# Side-chain swaps in an antibody Fv against arsenate reductase

The target was an arsenate reductase from Bacteroidota, possibly one domain of it: MITLLHNPACSKSSCAMDYSLQFPGLAIQTRWYVQDPLSKTELQELVQKLQLPAREIVRITEKDFIAQFGTETLDEETYLDILVQQPQFLQRPILIDGNTAFIGRPPELILDYLSAKAQA

The starting binder was an antibody Fv: VH: QVQLLESGGKLVKPGGSLRLSCAASGFTIGQSSMIWIRQAPGKGLEWISYILLVVDETIYADSLMGRFTISRDNAKNSLYLQMNSLRTEDTAVYYCARKYYYDDEDSDDSIVYYHWGQGTLVTVSS VL: DIVMTQSPLSLPVTPGEPASISCRSSQSLLLSNGKNYLEWYLQKPGQSPQLLIYLASNRASGVPDRFSGSGSGTDFTLKISRVEAEDAGVYYCMQTLLVRVTFGGGTKVEIK

This is the structural model for those sequences.
Amino acid sequence: MITLLHNPACSKSSCAMDYSLQFPGLAIQTRWYVQDPLSKTELQELVQKLQLPAREIVRITEKDFIAQFGTETLDEETYLDILVQQPQFLQRPILIDGNTAFIGRPPELILDYLSAKAQA
Amino acid sequence: QVQLLESGGKLVKPGGSLRLSCAASGFTIGQSSMIWIRQAPGKGLEWISYILLVVDETIYADSLMGRFTISRDNAKNSLYLQMNSLRTEDTAVYYCARKYYYDDEDSDDSIVYYHWGQGTLVTVSS
Amino acid sequence: DIVMTQSPLSLPVTPGEPASISCRSSQSLLLSNGKNYLEWYLQKPGQSPQLLIYLASNRASGVPDRFSGSGSGTDFTLKISRVEAEDAGVYYCMQTLLVRVTFGGGTKVEIK
Repeated sequence: MITLLHNPACSKSSCAMDYSLQFPGLAIQTRWYVQDPLSKTELQELVQKLQLPAREIVRITEKDFIAQFGTETLDEETYLDILVQQPQFLQRPILIDGNTAFIGRPPELILDYLSAKAQA
Repeated sequence: QVQLLESGGKLVKPGGSLRLSCAASGFTIGQSSMIWIRQAPGKGLEWISYILLVVDETIYADSLMGRFTISRDNAKNSLYLQMNSLRTEDTAVYYCARKYYYDDEDSDDSIVYYHWGQGTLVTVSS
Repeated sequence: DIVMTQSPLSLPVTPGEPASISCRSSQSLLLSNGKNYLEWYLQKPGQSPQLLIYLASNRASGVPDRFSGSGSGTDFTLKISRVEAEDAGVYYCMQTLLVRVTFGGGTKVEIK
């Protein structure tokens, strides 16, 4: 089962893709993380799978983020607490496939991963 | 400046083995998907193998029948193609290529395309 | 595998005249994000292929504006508005929708 962390309110062509239509042989589910936010435990597991600092899964260059939190590096726990309360700041899209996870930016990283899985 | 330089192409007898190298400069090879493509003399382009950025997943053209192996060495910033049981139809210029990604975080603009090396000639002949 | 069909196979062109090359794919290269995953390349004699167009219609950096790509889905066109001597070579289309990339058979453009 492949999970895509996605936001339907994302900009037009980069975030609203339905990969199930392109790859019907893959079991793909989308999690609408603004409407169905990740718990702190889920975020901790995500960071572990990504092998990245929590800062890397936060949209730290977004104007509203900077207005609320500034530009200085915060501690790991603070980033996760922000994402629990304001899930719109989660970097997207994110692909999770068992123990594998990565940030799909640009979205062609996701396309290539799914294409490889469909052709294996 | 980004460069890919293939090497190791030479004359080999049928049934032989050969390892091609692709040295990368101007980028970190472990941060790109990489691909081998070949072109027989006077012929078109043929995909051979792909190594995916995310998980080092490898995929091969069915026509290779398991005879080739793609790999990379991040410490040497190099991509390899190990070719075994070579046949005369494997005679070609072999190119490596990397998939370039650029993402503008604040817009829908993204750029994705392949950057190609210069090629190395493999000749399989008795 | 996605089959890519190019036409014509050979295209003699007088300098300054327009040229048009067609590429058809066996399945749609258009995803719901609105992007068409097709590239155009020029291979000049003795050289590696060089990118002209990515995502069907975007010119690569340094490519003259006389080159343009159009089309969507399964039908794509590369146009050269006024062919120059340096444009001679073999043109290839390539689908990049699947990681098993596939190429058209090539169109040899000859300047005469």

Binder residues are marked HC (heavy chain) or LC (light chain) and numbered sequentially along each chain; unmarked residues belong to the target. The structures and binding changes here came from computation, not experiment.

The site centred on a target helix running from Glu108 to Gln119. CDR-H2 lay against Tyr113, Ala116 and a strand carrying Phe102, while CDR-H3 reached Asp112 and the loop residues Arg105 and Pro106. CDR-L1 met Glu108 and Leu111, and CDR-L3 covered the helix towards Gln119. Each round was compared with the template, the best design up to that point.

## Round 1: HC Y101E + LC L97R

HC Y101E + LC L97R was predicted to be severely damaging. HC Tyr101 in CDR-H3 had rested on Pro106 and Leu109, and LC Leu97 in CDR-L3 on Leu111. Both swaps brought charge to nonpolar contacts, a plausible liability, but no reliable complex emerged to confirm this. The starting design remained the template.

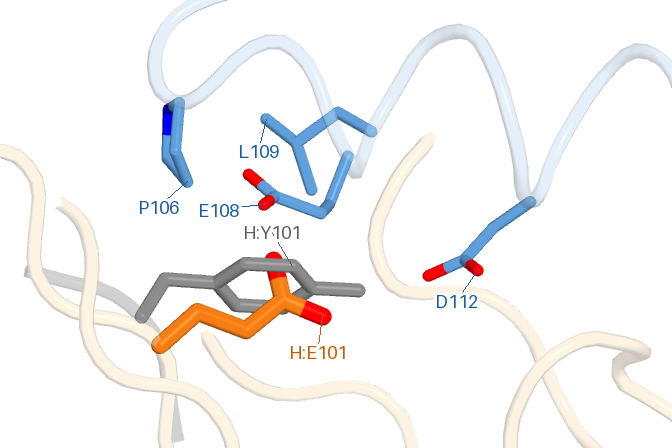
HC Y101E beside Pro106, Glu108, Leu109 and Asp112, with the old side chain gray, the new one orange and target residues blue. These views use one predicted model apiece and draw its polar contacts as dashes; a bond that most other predictions lack is treated as absent in the text.

## Round 2: LC Y37I + LC L98M

With LC Y37I + LC L98M, the Fv was expected to be a weaker binder. LC Tyr37 in CDR-L1 had hydrogen-bonded to Glu108 and packed against it and Leu111; the shorter isoleucine made no lasting contact. LC Met98 kept the leucine's contact with Gln119 and added Phe23, apparently too little to compensate. Neither swap was kept.

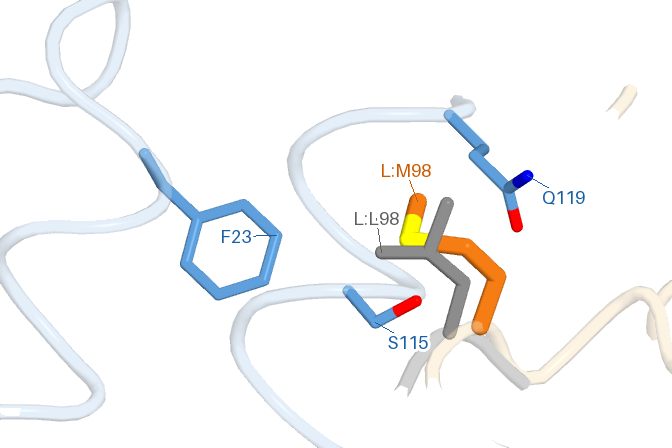
LC L98M near Phe23, Ser115 and Gln119.

## Round 3: LC Y37E + LC V99I

LC Y37E + LC V99I was expected to reduce affinity sharply and was discarded. Without a dependable pose, the explanation was tentative. Glutamate would have put negative charge beside Glu108. Isoleucine may also have crowded the spot where LC Val99 lay against Asp112, Ser115 and Ala116, its backbone hydrogen-bonded to Ser115.

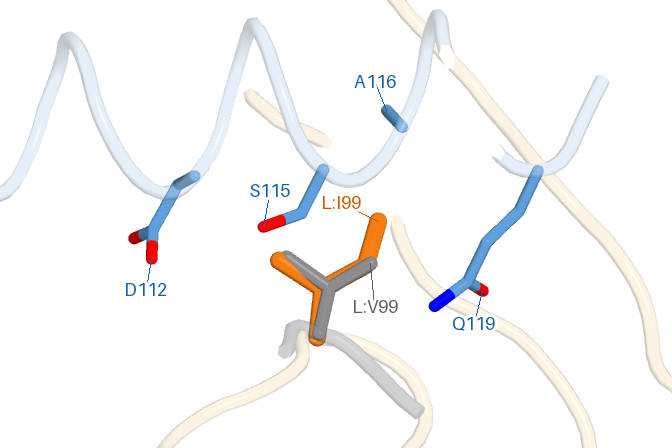
LC V99I with Asp112, Ser115, Ala116 and Gln119.

## Round 4: HC E105A + LC Y37S

The prediction for HC E105A + LC Y37S was a much weaker binder. HC Glu105 in CDR-H3 had only grazed Thr61 and Arg105, so the lost tyrosine seemed the likelier cause. LC Ser37 gave up Glu108 and Leu111 and merely brushed Tyr19. The Fv shifted, and LC Leu31 came away from Gln22 and Leu111. The template stood.

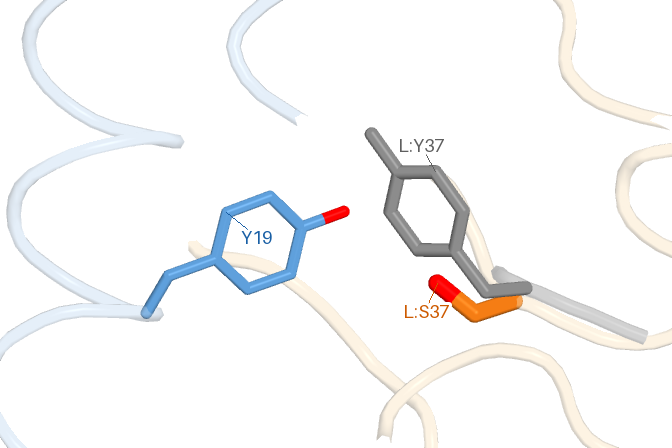
LC Y37S near Tyr19, with the old binder laid onto the new pose.

## Round 5: HC E105H + LC L97K

HC E105H + LC L97K was predicted to be advantageous and became the template. The new side chains explained little: HC His105 skimmed Lys12 and Arg105, while LC Lys97 traded packing on Leu111 for glancing contacts with Gln22, Leu111 and Ser115. The gains appeared elsewhere, as HC Glu57 met Lys117, LC Ser32 met Asp18 and LC Asn33 hydrogen-bonded to Tyr19. Neither swap could be credited alone.

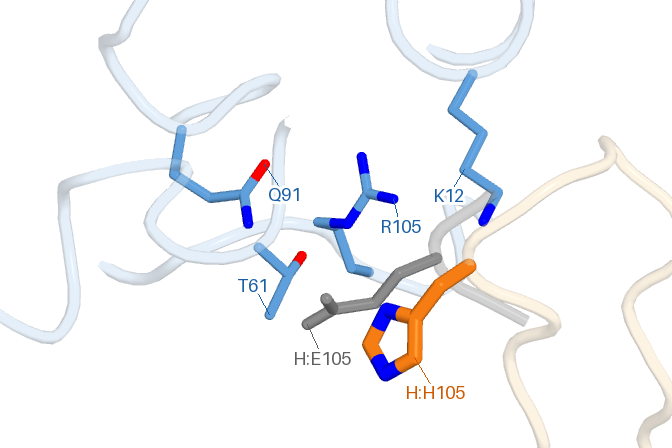
HC E105H among Lys12, Thr61, Gln91 and Arg105.

## Round 6: HC E57Q + HC D103S

For HC E57Q + HC D103S, a large reduction in affinity was expected. HC Glu57 in CDR-H2 had formed a salt bridge with Lys117, and HC Asp103 in CDR-H3 had paired with Lys12 and Arg105. Neutral side chains could not supply those charge pairs, which may be why no convincing complex formed. Both swaps were dropped.

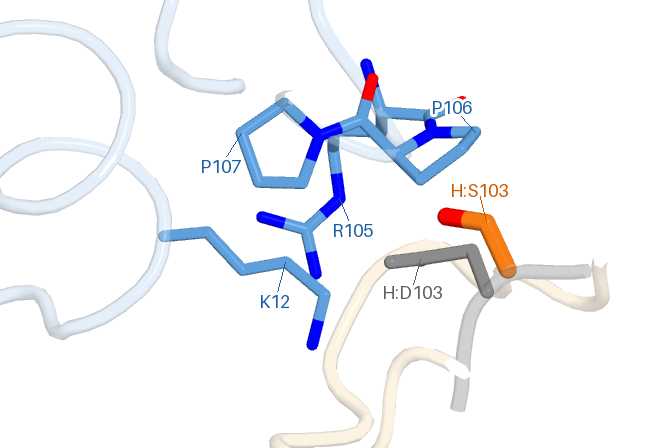
HC D103S beside Lys12, Arg105, Pro106 and Pro107.

## Round 7: HC L52F + HC E57L

The CDR-H2 pair HC L52F + HC E57L was expected to enhance affinity. HC Leu52 had packed only on Tyr113, whereas phenylalanine also reached Phe102 and Leu109. HC Leu57 gave up the salt bridge but lay along Tyr113, Ala116 and Lys117. Broader hydrophobic packing apparently outweighed both that loss and the loss of CDR-L3 backbone hydrogen bonds to Gln119.

This design became the template. Because it did without the HC Glu57 charge, it also pointed to HC D103S as the likelier problem in round 6.

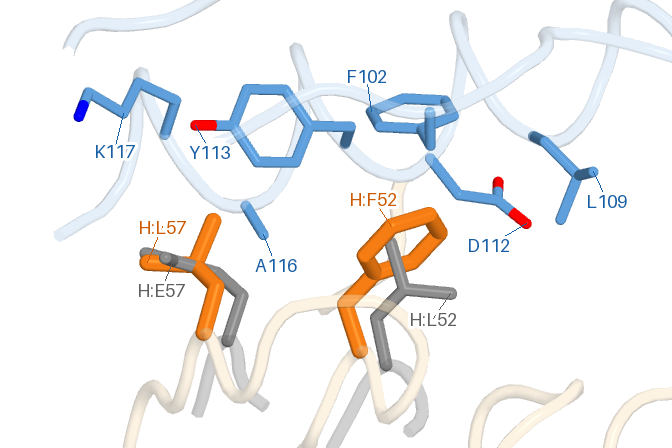
HC L52F + HC E57L against Phe102, Leu109, Asp112, Tyr113, Ala116 and Lys117.

## Round 8: LC N33F + LC Y37F

LC N33F + LC Y37F gave what was expected to be a stronger binder, and both CDR-L1 swaps were carried forward. LC Phe33 exchanged a hydrogen bond to Tyr19 for packing on Cys15. LC Phe37 lacked the tyrosine's hydrogen bonds to Tyr19 and Glu108, but its ring covered Glu108 and Leu111. This suggested that the ring mattered more than the hydroxyl, although the swaps' contributions were not separated.

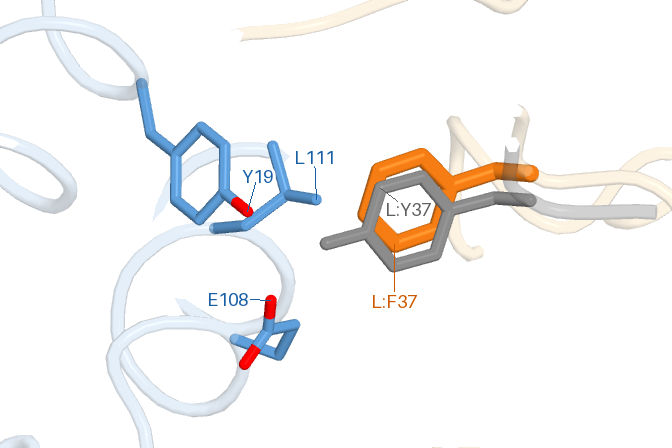
LC Y37F with Tyr19, Glu108 and Leu111.

## Round 9: HC V112I + LC F37E

HC V112I + LC F37E was predicted to be highly damaging. HC Ile112 in CDR-H3 packed on Glu108 as the valine had. LC Glu37, however, replaced the ring's packing with a like charge close to Glu108, making repulsion a likely contributor. Some CDR-H2 contacts with Phe102 and Tyr113 also disappeared. The template was unchanged.

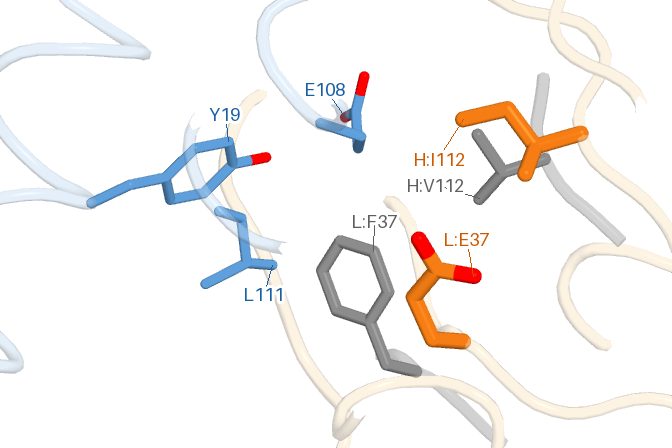
HC V112I + LC F37E around Tyr19, Glu108 and Leu111.

## Round 10: HC F52R + HC S107Y

A far weaker binder was expected from HC F52R + HC S107Y, and the pair was set aside. Arginine would have placed a charge among Phe102, Leu109 and Tyr113. Tyrosine added bulk in CDR-H3, where the backbone of HC Ser107 had hydrogen-bonded to Lys12. The complex could not be placed with confidence, so either swap might have been responsible.

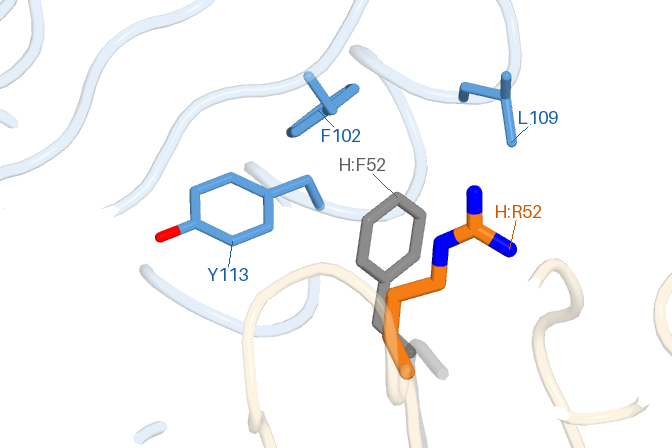
HC F52R near Phe102, Leu109 and Tyr113, with the variant laid onto the earlier design's pose.

## Round 11: HC K99R + HC Y102N

HC K99R + HC Y102N, both in CDR-H3, was expected to reduce affinity greatly and was not retained. HC Arg99 preserved the lysine's salt bridge with Asp112, and HC Asn102 lost only a faint contact with Pro106, so the direct contacts explained little. The bulkier arginine may have disturbed its neighbours: HC Phe52 left Leu109, and HC Val54 left Phe102.

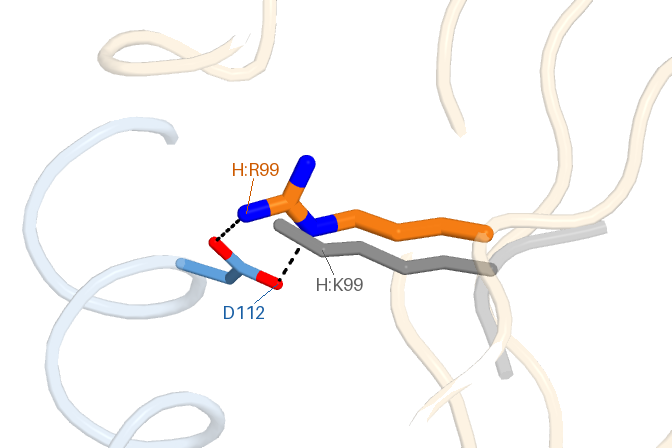
HC K99R beside Asp112.

## Round 12: HC Y102N + LC R100K

HC Y102N + LC R100K was predicted to be tolerated, with no clear gain, so the template stayed. HC Asn102 grazed Pro106 as the tyrosine had, and LC Lys100 in CDR-L3 touched Gln119 more lightly than the arginine. Since HC Y102N did no evident harm here, HC K99R became the main suspect in round 11.

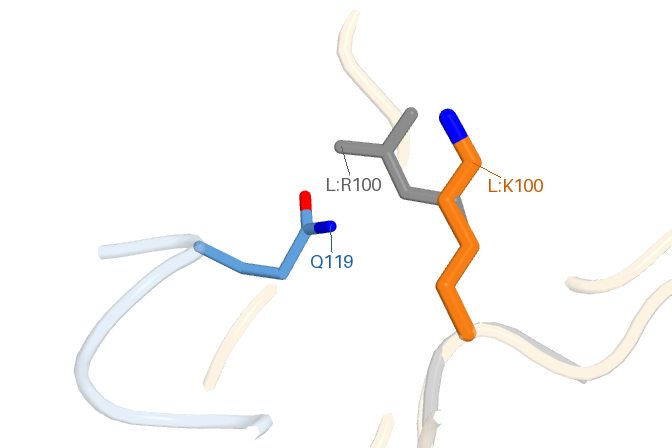
LC R100K next to Gln119.

## Round 13: HC Y50Q + LC F37V

Predicted affinity fell steeply with HC Y50Q + LC F37V. In CDR-H2, HC Gln50 replaced packing on Ala116 with a hydrogen bond to Asp112. LC Val37, probably too short to reach Glu108 and Leu111, only brushed Tyr19. The Fv moved, taking HC Phe52 off Phe102, Leu109 and Tyr113. The swaps were abandoned.

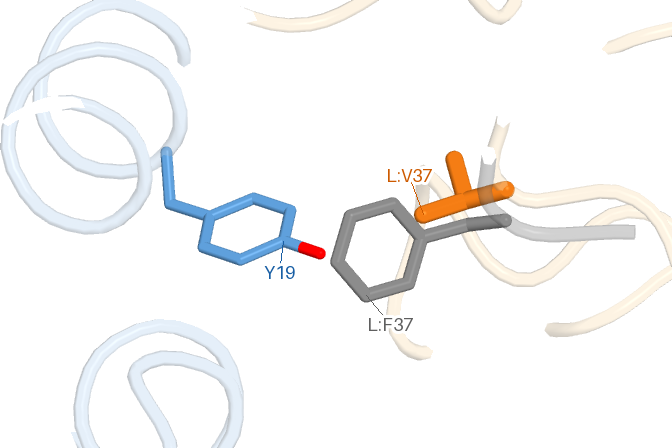
LC F37V near Tyr19, with the old binder laid onto the new pose.

## Round 14: HC D104G + LC V99A

HC D104G + LC V99A was expected to leave affinity about the same and did not displace the template. HC Gly104 in CDR-H3 kept the backbone hydrogen bond to Lys12, and LC Ala99 kept the one to Ser115. Alanine lost Asp112 but still packed on Ser115 and Ala116. Backbone bonds need no particular side chain, which probably explained the tolerance.

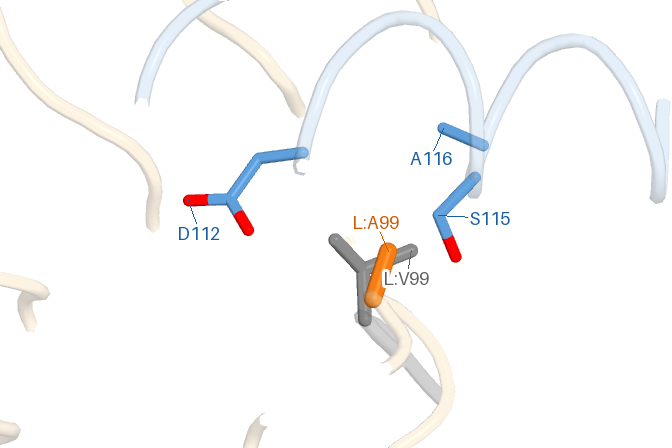
LC V99A with Asp112, Ser115 and Ala116.

## Round 15: HC S107N + LC V99H

HC S107N + LC V99H was predicted to be very damaging and was rejected. No trustworthy pose was obtained. Histidine may have been too large to sit against Ser115 and Ala116, or asparagine may have altered the CDR-H3 backbone near Lys12.

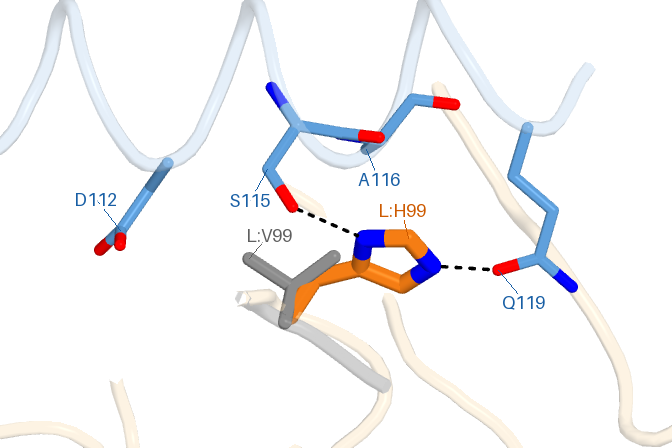
LC V99H beside Asp112, Ser115, Ala116 and Gln119.

## The resulting design

The best design was the round 8 template, carrying HC L52F + HC E57L + HC E105H + LC N33F + LC Y37F + LC L97K. It had a confidently modelled interface and was expected to be a much stronger binder than the start.

Its sequence was: VH: QVQLLESGGKLVKPGGSLRLSCAASGFTIGQSSMIWIRQAPGKGLEWISYIFLVVDLTIYADSLMGRFTISRDNAKNSLYLQMNSLRTEDTAVYYCARKYYYDDHDSDDSIVYYHWGQGTLVTVSS VL: DIVMTQSPLSLPVTPGEPASISCRSSQSLLLSFGKNFLEWYLQKPGQSPQLLIYLASNRASGVPDRFSGSGSGTDFTLKISRVEAEDAGVYYCMQTKLVRVTFGGGTKVEIK

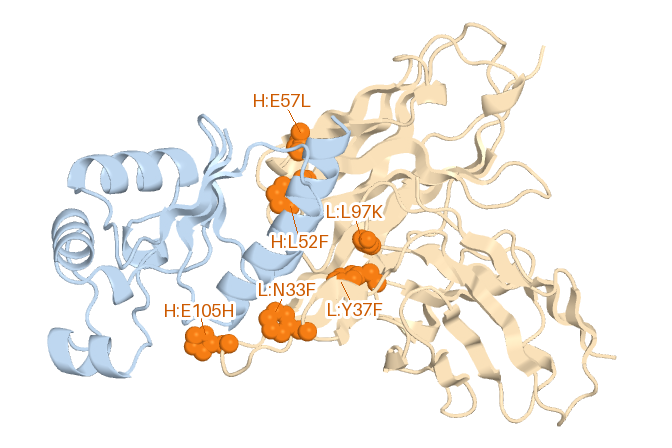
The whole final complex, with the target pale blue, the binder pale orange and side chains that differ from the start as orange spheres.

## What this target wants from a binder

Every round changed two residues, so preferences at single positions remained inferences. The predictions favored hydrophobic coverage of the helix and its neighbours: HC Phe52 on Phe102, Leu109 and Tyr113, HC Leu57 along Tyr113 to Lys117, and HC Tyr101 on Pro106 and Leu109. They also favored an aromatic ring at LC 37, over Glu108 and Leu111. Every design without that ring fared worse, and the best paired it with LC Phe33 on Cys15.

Charges were favored where they met complementary partners: HC Lys99 with Asp112, HC Asp103 with Lys12 and Arg105, and LC Lys35 with Glu108. LC 99 suited a small side chain, valine or alanine, while HC 102, HC 104 and LC 100 accepted the swaps tried.

The predictions argued against negative charge beside Glu108, charged side chains at HC 52 or HC 101, and extra bulk at HC 99, HC 107 or LC 99.